Mutations in a minibinder designed against 5-carboxymethyl-2-hydroxymuconate Delta-isomerase

The target was 5-carboxymethyl-2-hydroxymuconate Delta-isomerase from Alphaproteobacteria, possibly a single domain of it. Its site consisted mostly of loops, with small, hydrophobic and charged residues. Every structure and binding outcome described here was computed, not measured.

Target sequence: MPHVVIEYFTEDPLDRTAVLQTALDTAAGSGVMNRADIKVRLVPSEAILMGDGRSSFLHVTISMLTGRTDEAKLAVAQAMTGALRDLCPQIGAISTDIRDMNPACYKKSLAE

Starting binder, 89 residues: SNHMTKPEIKAAIQEMIDVLKLMRAGNPNDPEAKARLNELKGKLYSVQDNMDDEEEASRKGNKLQKIFDKLDEKYGGAGEAYAKAMAQQ

The predicted pose of the binder on its target:
């Protein structure tokens, strides 16, 4: 099941609802995961220090089970980074990383 | 609940074929058709992701991607159709 974790820091205004919705829509439109399976969350950083002097970032980690090609995963990362750049021109650095989860070591439980 | 039955999986694959045929005959870059293909692919990946261990998640690793590549090769032909249309102009 895909997890979309958005770590960020900014002192400028950020529309958190729009970030969550954009990330969900972009991931759901990717062709490699289903909207009903996607779990998106924001994780604010308390403080940052970036080596290039930027004062804000947004970093997306998408964790999903194996079975997609690197080409398909790169396309997701490109779409996510692009969509969030368009939404958030004020953020200095935006990045997306795709991580494979091992099916032999992954379990989920959904409440009724 | 939220898993697809075998008939529903077959229907989803048939819809992908139908959408690919329409794109080949008309606009191969139709954004609505591309979005529908991606939606159907995502649903099929959900089926694969939820298979039991004894149903061979590792053995079926890239199986769906191979199926999608084969469907696109057989029915999608957008590059060939576009090239033919441009050559006729």
């Amino acid at each position: 099941m895909p997890h979309v974790v958005i770590e960020y820091f900014t002192e400028d205004p950020l529309d958190r609802t729009a970030v969550l919705q954009t990330a969900l829509d972009t991931a759901a439109g990717s062709g490699v995961m289903n909207r009903a399976d996607i779990k998106v969350r924001l994780v604010p950083s308390e403080a940052i220090l970036m080596g290039d002097g930027r004062s804000s970032f947004l970093h997306v980690t998408i964790s999903m089970l194996t079975g997609r090609t690197d080409e398909a995963k790169l396309a997701v990362a490109q779409a996510m980074t692009g969509a969030l750049r368009d939404l958030c021109p004020q953020i200095g650095a935006i990045s997306t990383d795709i991580r494979d989860m091992n099916p032999a070591c992954y379990k989920k439980s959904l409440a009724e | 609940s939220n898993h697809m039955t075998k008939p529903e999986i077959k229907a989803a694959i048939q819809e992908m074929i139908d959408v690919l045929k329409l794109m080949r005959a008309g606009n191969p870059n139709d954004p609505e058709a591309k979005a529908r293909l991606n939606e159907l692919k995502g649903k099929l990946y959900s089926v694969q992701d939820n298979m039991d261990d004894e149903e061979e998640a590792s053995r079926k690793g890239n199986k769906l991607q191979k199926i999608f590549d084969k469907l696109d090769e057989k029915y999608g032909g957008a590059g060939e159709a576009y090239a033919k249309a441009m050559a006729q102009q």

The site included target G29 to N34, D37, L65, G67, R68, K107 and K108, and the binder met it mainly with its second helix. Each variant was compared with the template, the best design up to that point. All mutated positions are the binder's.

Changing Y to T at position 45 gave a much poorer predicted binder. The tyrosine, on the second helix, had rested against target G31, V32 and R68, and the variant had no reliable pose. Threonine was probably too short to cover that surface.

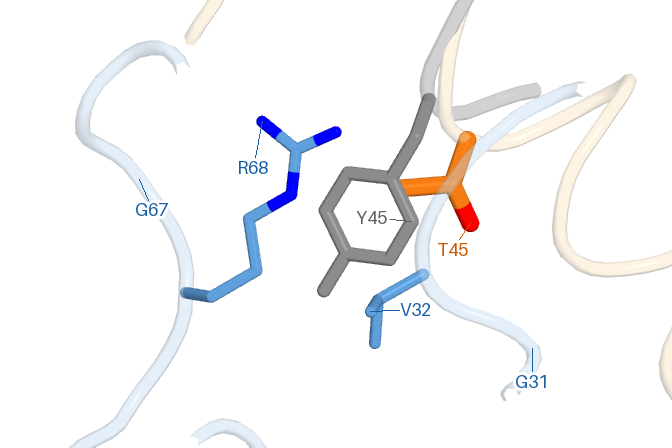
Y to T at position 45 near target G31, V32 and R68, with the old side chain gray, the new one orange and target residues blue. In every panel, a dashed line is a polar contact in that particular model; a bond that most other predictions lack is treated as absent in the text.

The next variant combined G to A at position 42, D to E at 49, N to D at 62 and Q to R at 65. Predicted binding was reduced, and the pose became uncertain. Binder D49 had formed a salt bridge with target R68, and binder Q65 had leaned on target T69, while G42 and N62 only grazed the target. No single mutation could be blamed.

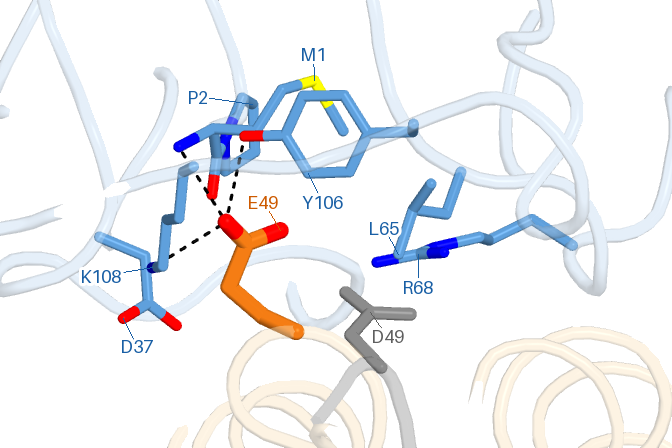
D to E at position 49, with target D37, L65, R68 and K108.

With Y to R at position 45, S to R at 46 and N to F at 50, predicted binding was much weaker. No dependable pose emerged. Besides losing the tyrosine, the binder gave up the side chains that hydrogen-bonded to target D37 (S46) and K108 (N50). Added positive charge may also have been unwelcome near target R68.

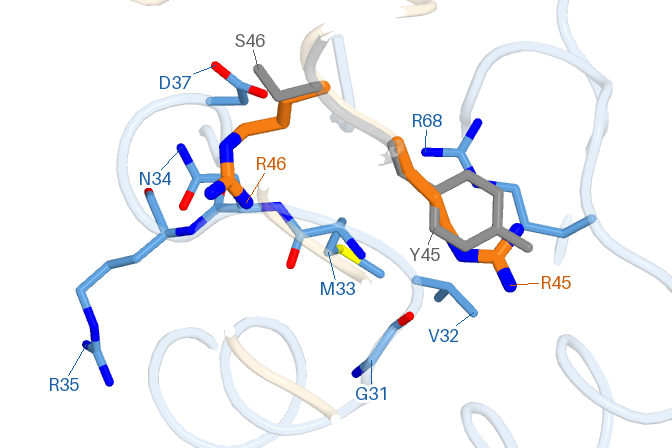
Y to R at position 45 and S to R at 46, overlaid on the template pose, with target V32, N34, D37 and R68.

N to H at position 50 left predicted binding essentially unchanged. In the loop after the second helix, histidine preserved the hydrogen bond to target K108 and also touched target M1. Either polar side chain apparently served, and the template was retained.

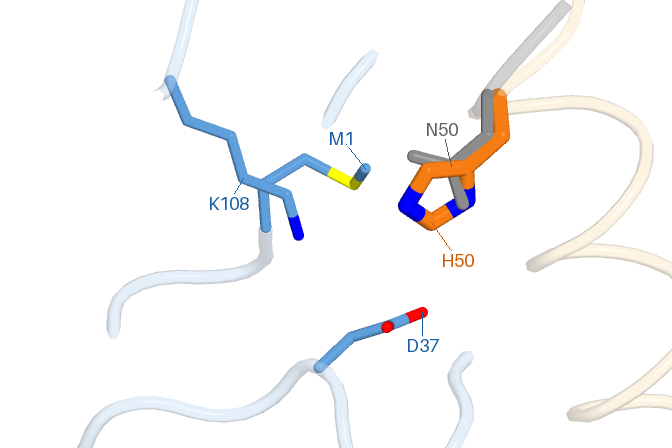
N to H at position 50, with target M1, D37 and K108.

Combining N to H at position 38, K to S at 41, Y to L at 45 and D to M at 49 greatly reduced predicted binding. The variant could not be placed with confidence. Binder N38 had hydrogen-bonded to the backbone of target G29, and binder K41 had lain against target G31. Both were replaced along with the aromatic ring and the salt-bridging acid, so the causes were inseparable.

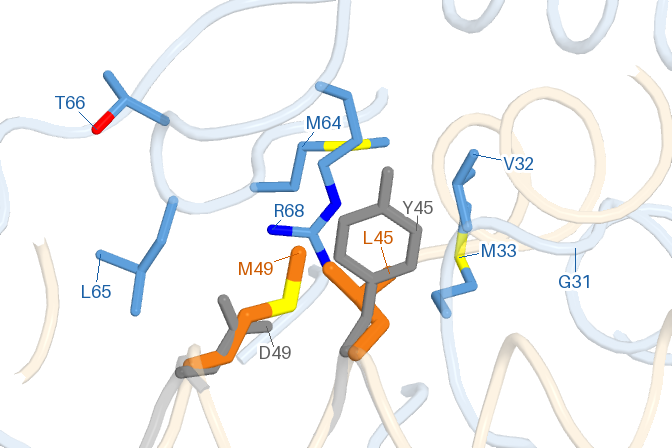
D to M at position 49 and Y to L at 45, overlaid on the template pose, with target V32, L65 and R68.

K to W at position 41, K to S at 43 and Y to T at 45 together made a far poorer predicted binder, again without a reliable pose. Binder K43 had only brushed target N34. Threonine at 45 had been damaging alone, and a large ring at 41, previously a contact with target G31, did not compensate.

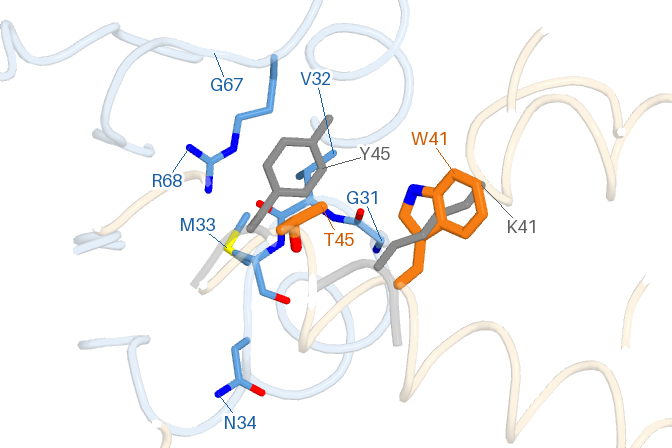
Y to T at position 45 and K to W at 41, overlaid on the template pose, with target G31, V32 and R68.

After K to R at position 43, G to D at 61 and Q to E at 65, predicted binding was about the same. On the third helix, E65 hydrogen-bonded to target T69, including its backbone, while R43 remained marginal and D61 made no stable contact. Binder R59 and N62 gained packing, but N50 lost its bond to target K108. These changes may have offset one another, and the mutations were not kept.

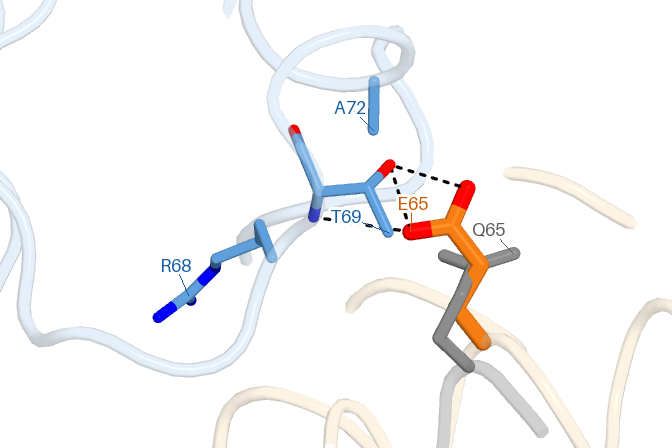
Q to E at position 65, with target R68, T69 and A72.

D to N at position 49 weakened predicted binding. The aspartate had contacted target L65 and paired with target R68, whereas its neutral counterpart yielded no trustworthy pose. Since the side chains are similar in size, the charge probably mattered.

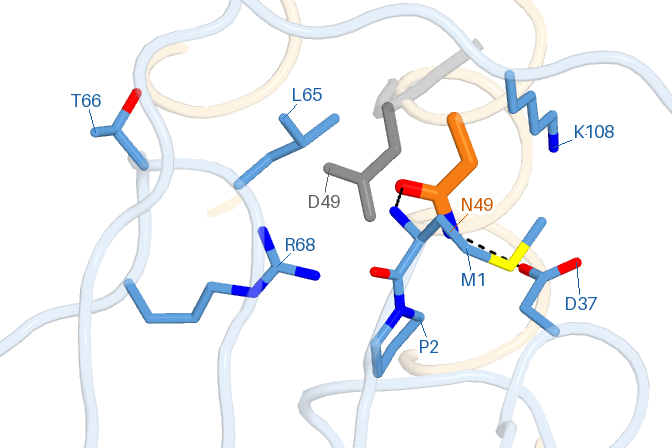
D to N at position 49, with target L65, R68 and K108.

Y to W at position 45, N to H at 50 and Q to Y at 65 produced a better predicted binder, which became the template. W45 kept the tyrosine's contacts with target V32 and R68 and exchanged G31 for G67. Y65 packed against target R68 and T69 and hydrogen-bonded to the T69 backbone, while H50 engaged target M1 and K108. Histidine had been neutral alone, suggesting a benefit from the rings, which can lie flat against arginine, although neither was tested separately.

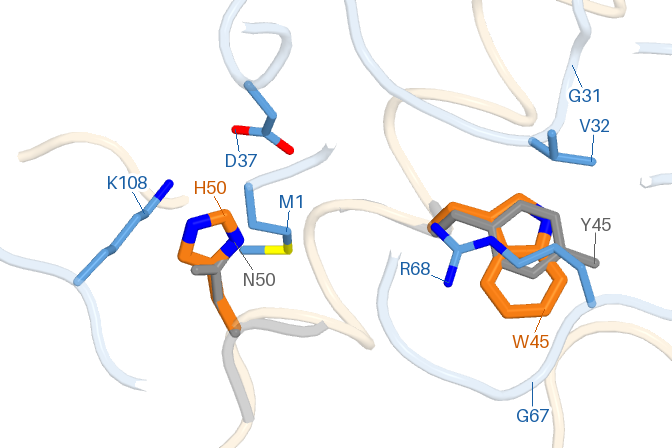
Y to W at position 45 and N to H at 50, with target V32, G67, R68 and K108.

With K to R at position 41, D to E at 49, D to K at 52 and Y to F at 65, predicted binding was largely unchanged. The pose shifted, although R41 stayed against target G31. E49 paired with target K108 instead of R68 and approached the like-charged D37. K52 lost the salt bridge to target K107, F65 lost the backbone hydrogen bond, and binder S46 released target N34 and D37. New contacts, including a salt bridge from binder E39 to target R35, may have compensated. The template stood.

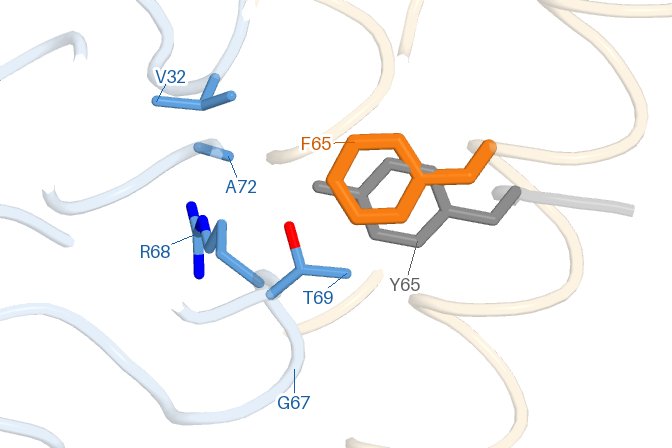
Y to F at position 65, with target G67, R68 and T69.

Predicted binding after N to D at position 29 was also unchanged. Neither residue in this binder loop made lasting contact with the target, and the mutation was set aside.

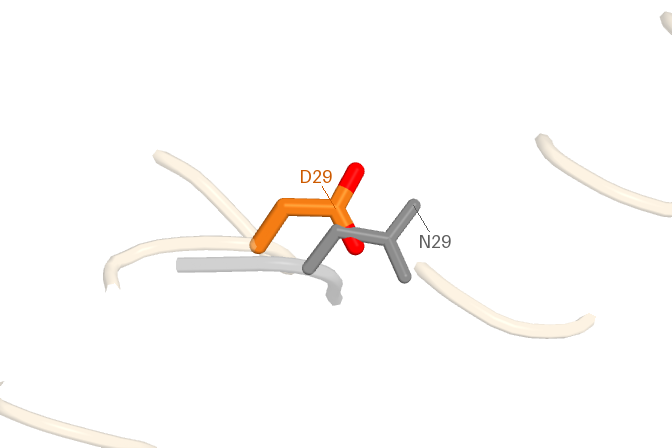
N to D at position 29, with no target residue close enough to draw.

I to L at position 9, R to F at 36, K to M at 41 and I to E at 67 improved predicted binding and were carried forward. Only position 41 touched the target, with uncharged methionine taking over the packing on G31. The pose shifted, and binder Y65 lost its contacts with target T69. The contacts did not explain the gain or identify its source.

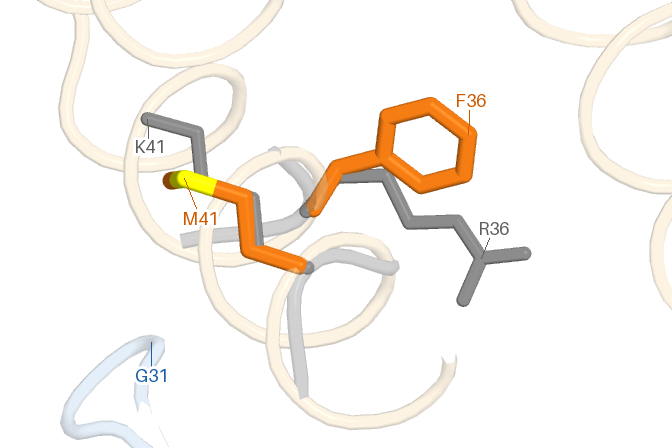
K to M at position 41 and R to F at 36, with target G31.

Q to K at position 88 gave a poorer predicted binder. This residue, at the end of the third helix, had no stable target contact in either form. Elsewhere, binder N38 gained packing on target G29 and binder E39 paired with target R35, leaving the decline unexplained.

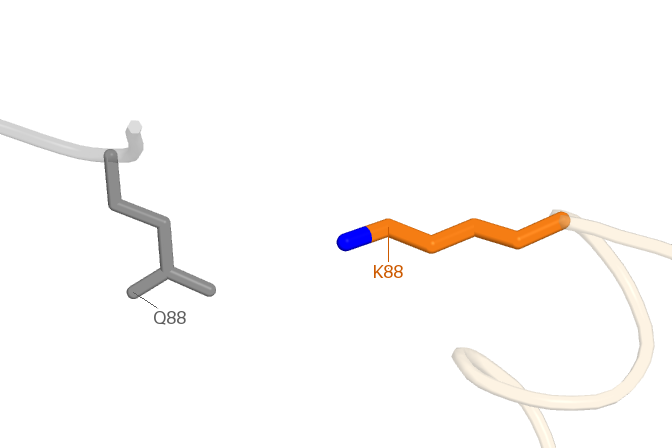
Q to K at position 88, with the template overlaid on the new pose and no target residue close enough to draw.

When D to N at position 49 was repeated on the current template, predicted binding was again weaker. N49 still touched target L65, but no longer M1, and the salt bridge with target R68 became a hydrogen bond. Binder H50 also lost its bond to target K108. The charge pair seemed worth more than any relief from repulsion by target D37.

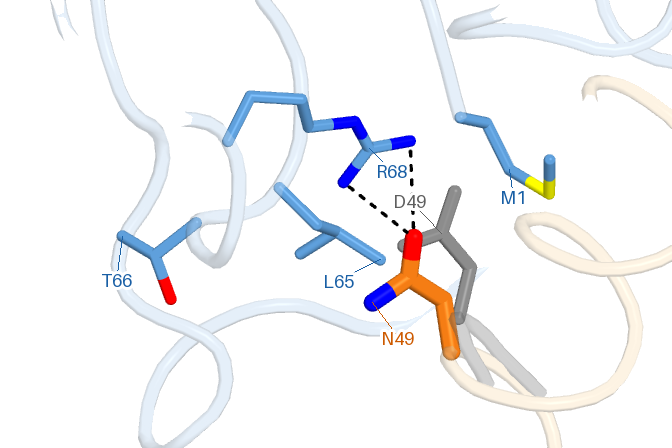
D to N at position 49, with target M1, L65 and R68.

With G to F at position 61, predicted binding was stronger, and the variant became the template. Neither residue contacted the target steadily. Replacing flexible glycine may have stabilized the third helix, although aspartate there had brought no net gain in an earlier combination.

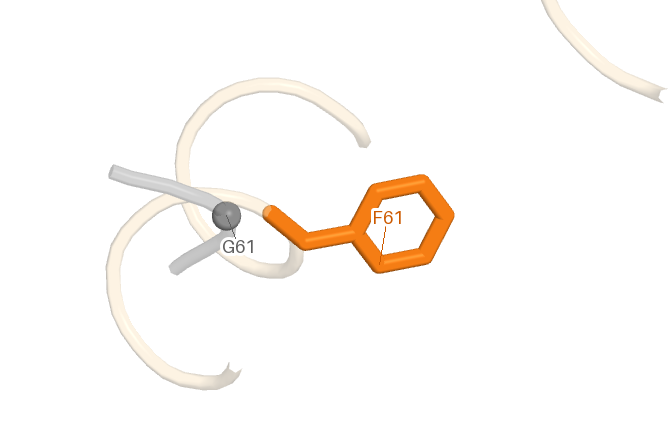
G to F at position 61, with no target residue close enough to draw.

S to Q at position 46 sharply reduced predicted binding. Glutamine kept the serine's packing on target N34 and hydrogen bond to D37, and added packing on D37. The contacts therefore offered no explanation, though the longer side chain may have crowded the interface.

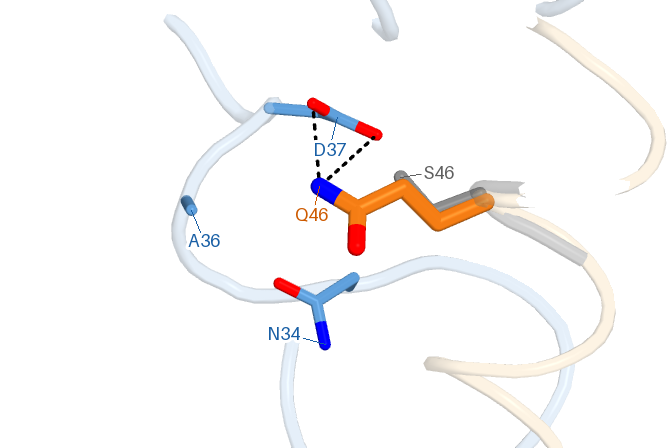
S to Q at position 46, with target N34, A36 and D37.

The best design was the template carrying L9, F36, M41, W45, H50, F61, Y65 and E67. It was a far better predicted binder than the starting design, with a confidently modelled interface.

Final binder: SNHMTKPELKAAIQEMIDVLKLMRAGNPNDPEAKAFLNELMGKLWSVQDHMDDEEEASRKFNKLYKEFDKLDEKYGGAGEAYAKAMAQQ

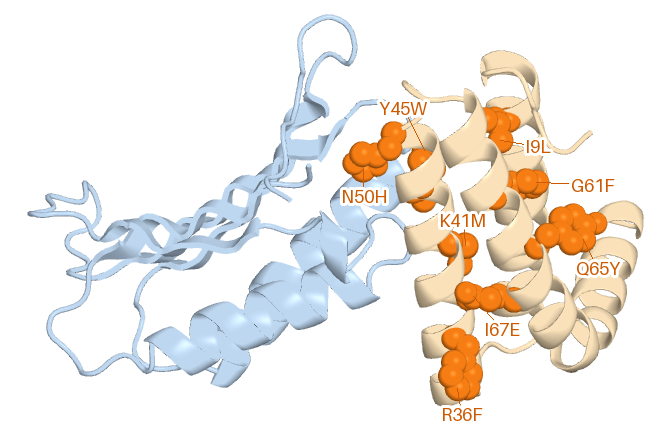
The final complex, with the target pale blue, the binder pale orange and side chains that differ from the start as orange spheres.

For this target, the predictions favored an interface built on the binder's second helix and following loop. They favored a large aromatic residue at 45 against target V32, G67 and R68, a small serine at 46 bonded to target D37, and an acid at 49, with aspartate pairing with target R68. Support came from binder N38 at the target G29 backbone, M41 on target G31, histidine or asparagine at 50 near target K108, and D52 opposite target K107. Phenylalanine at 61 helped without a steady contact. The predictions argued against non-aromatic residues at 45, longer side chains at 46, loss of charge at 49 and, for unclear reasons, lysine at 88.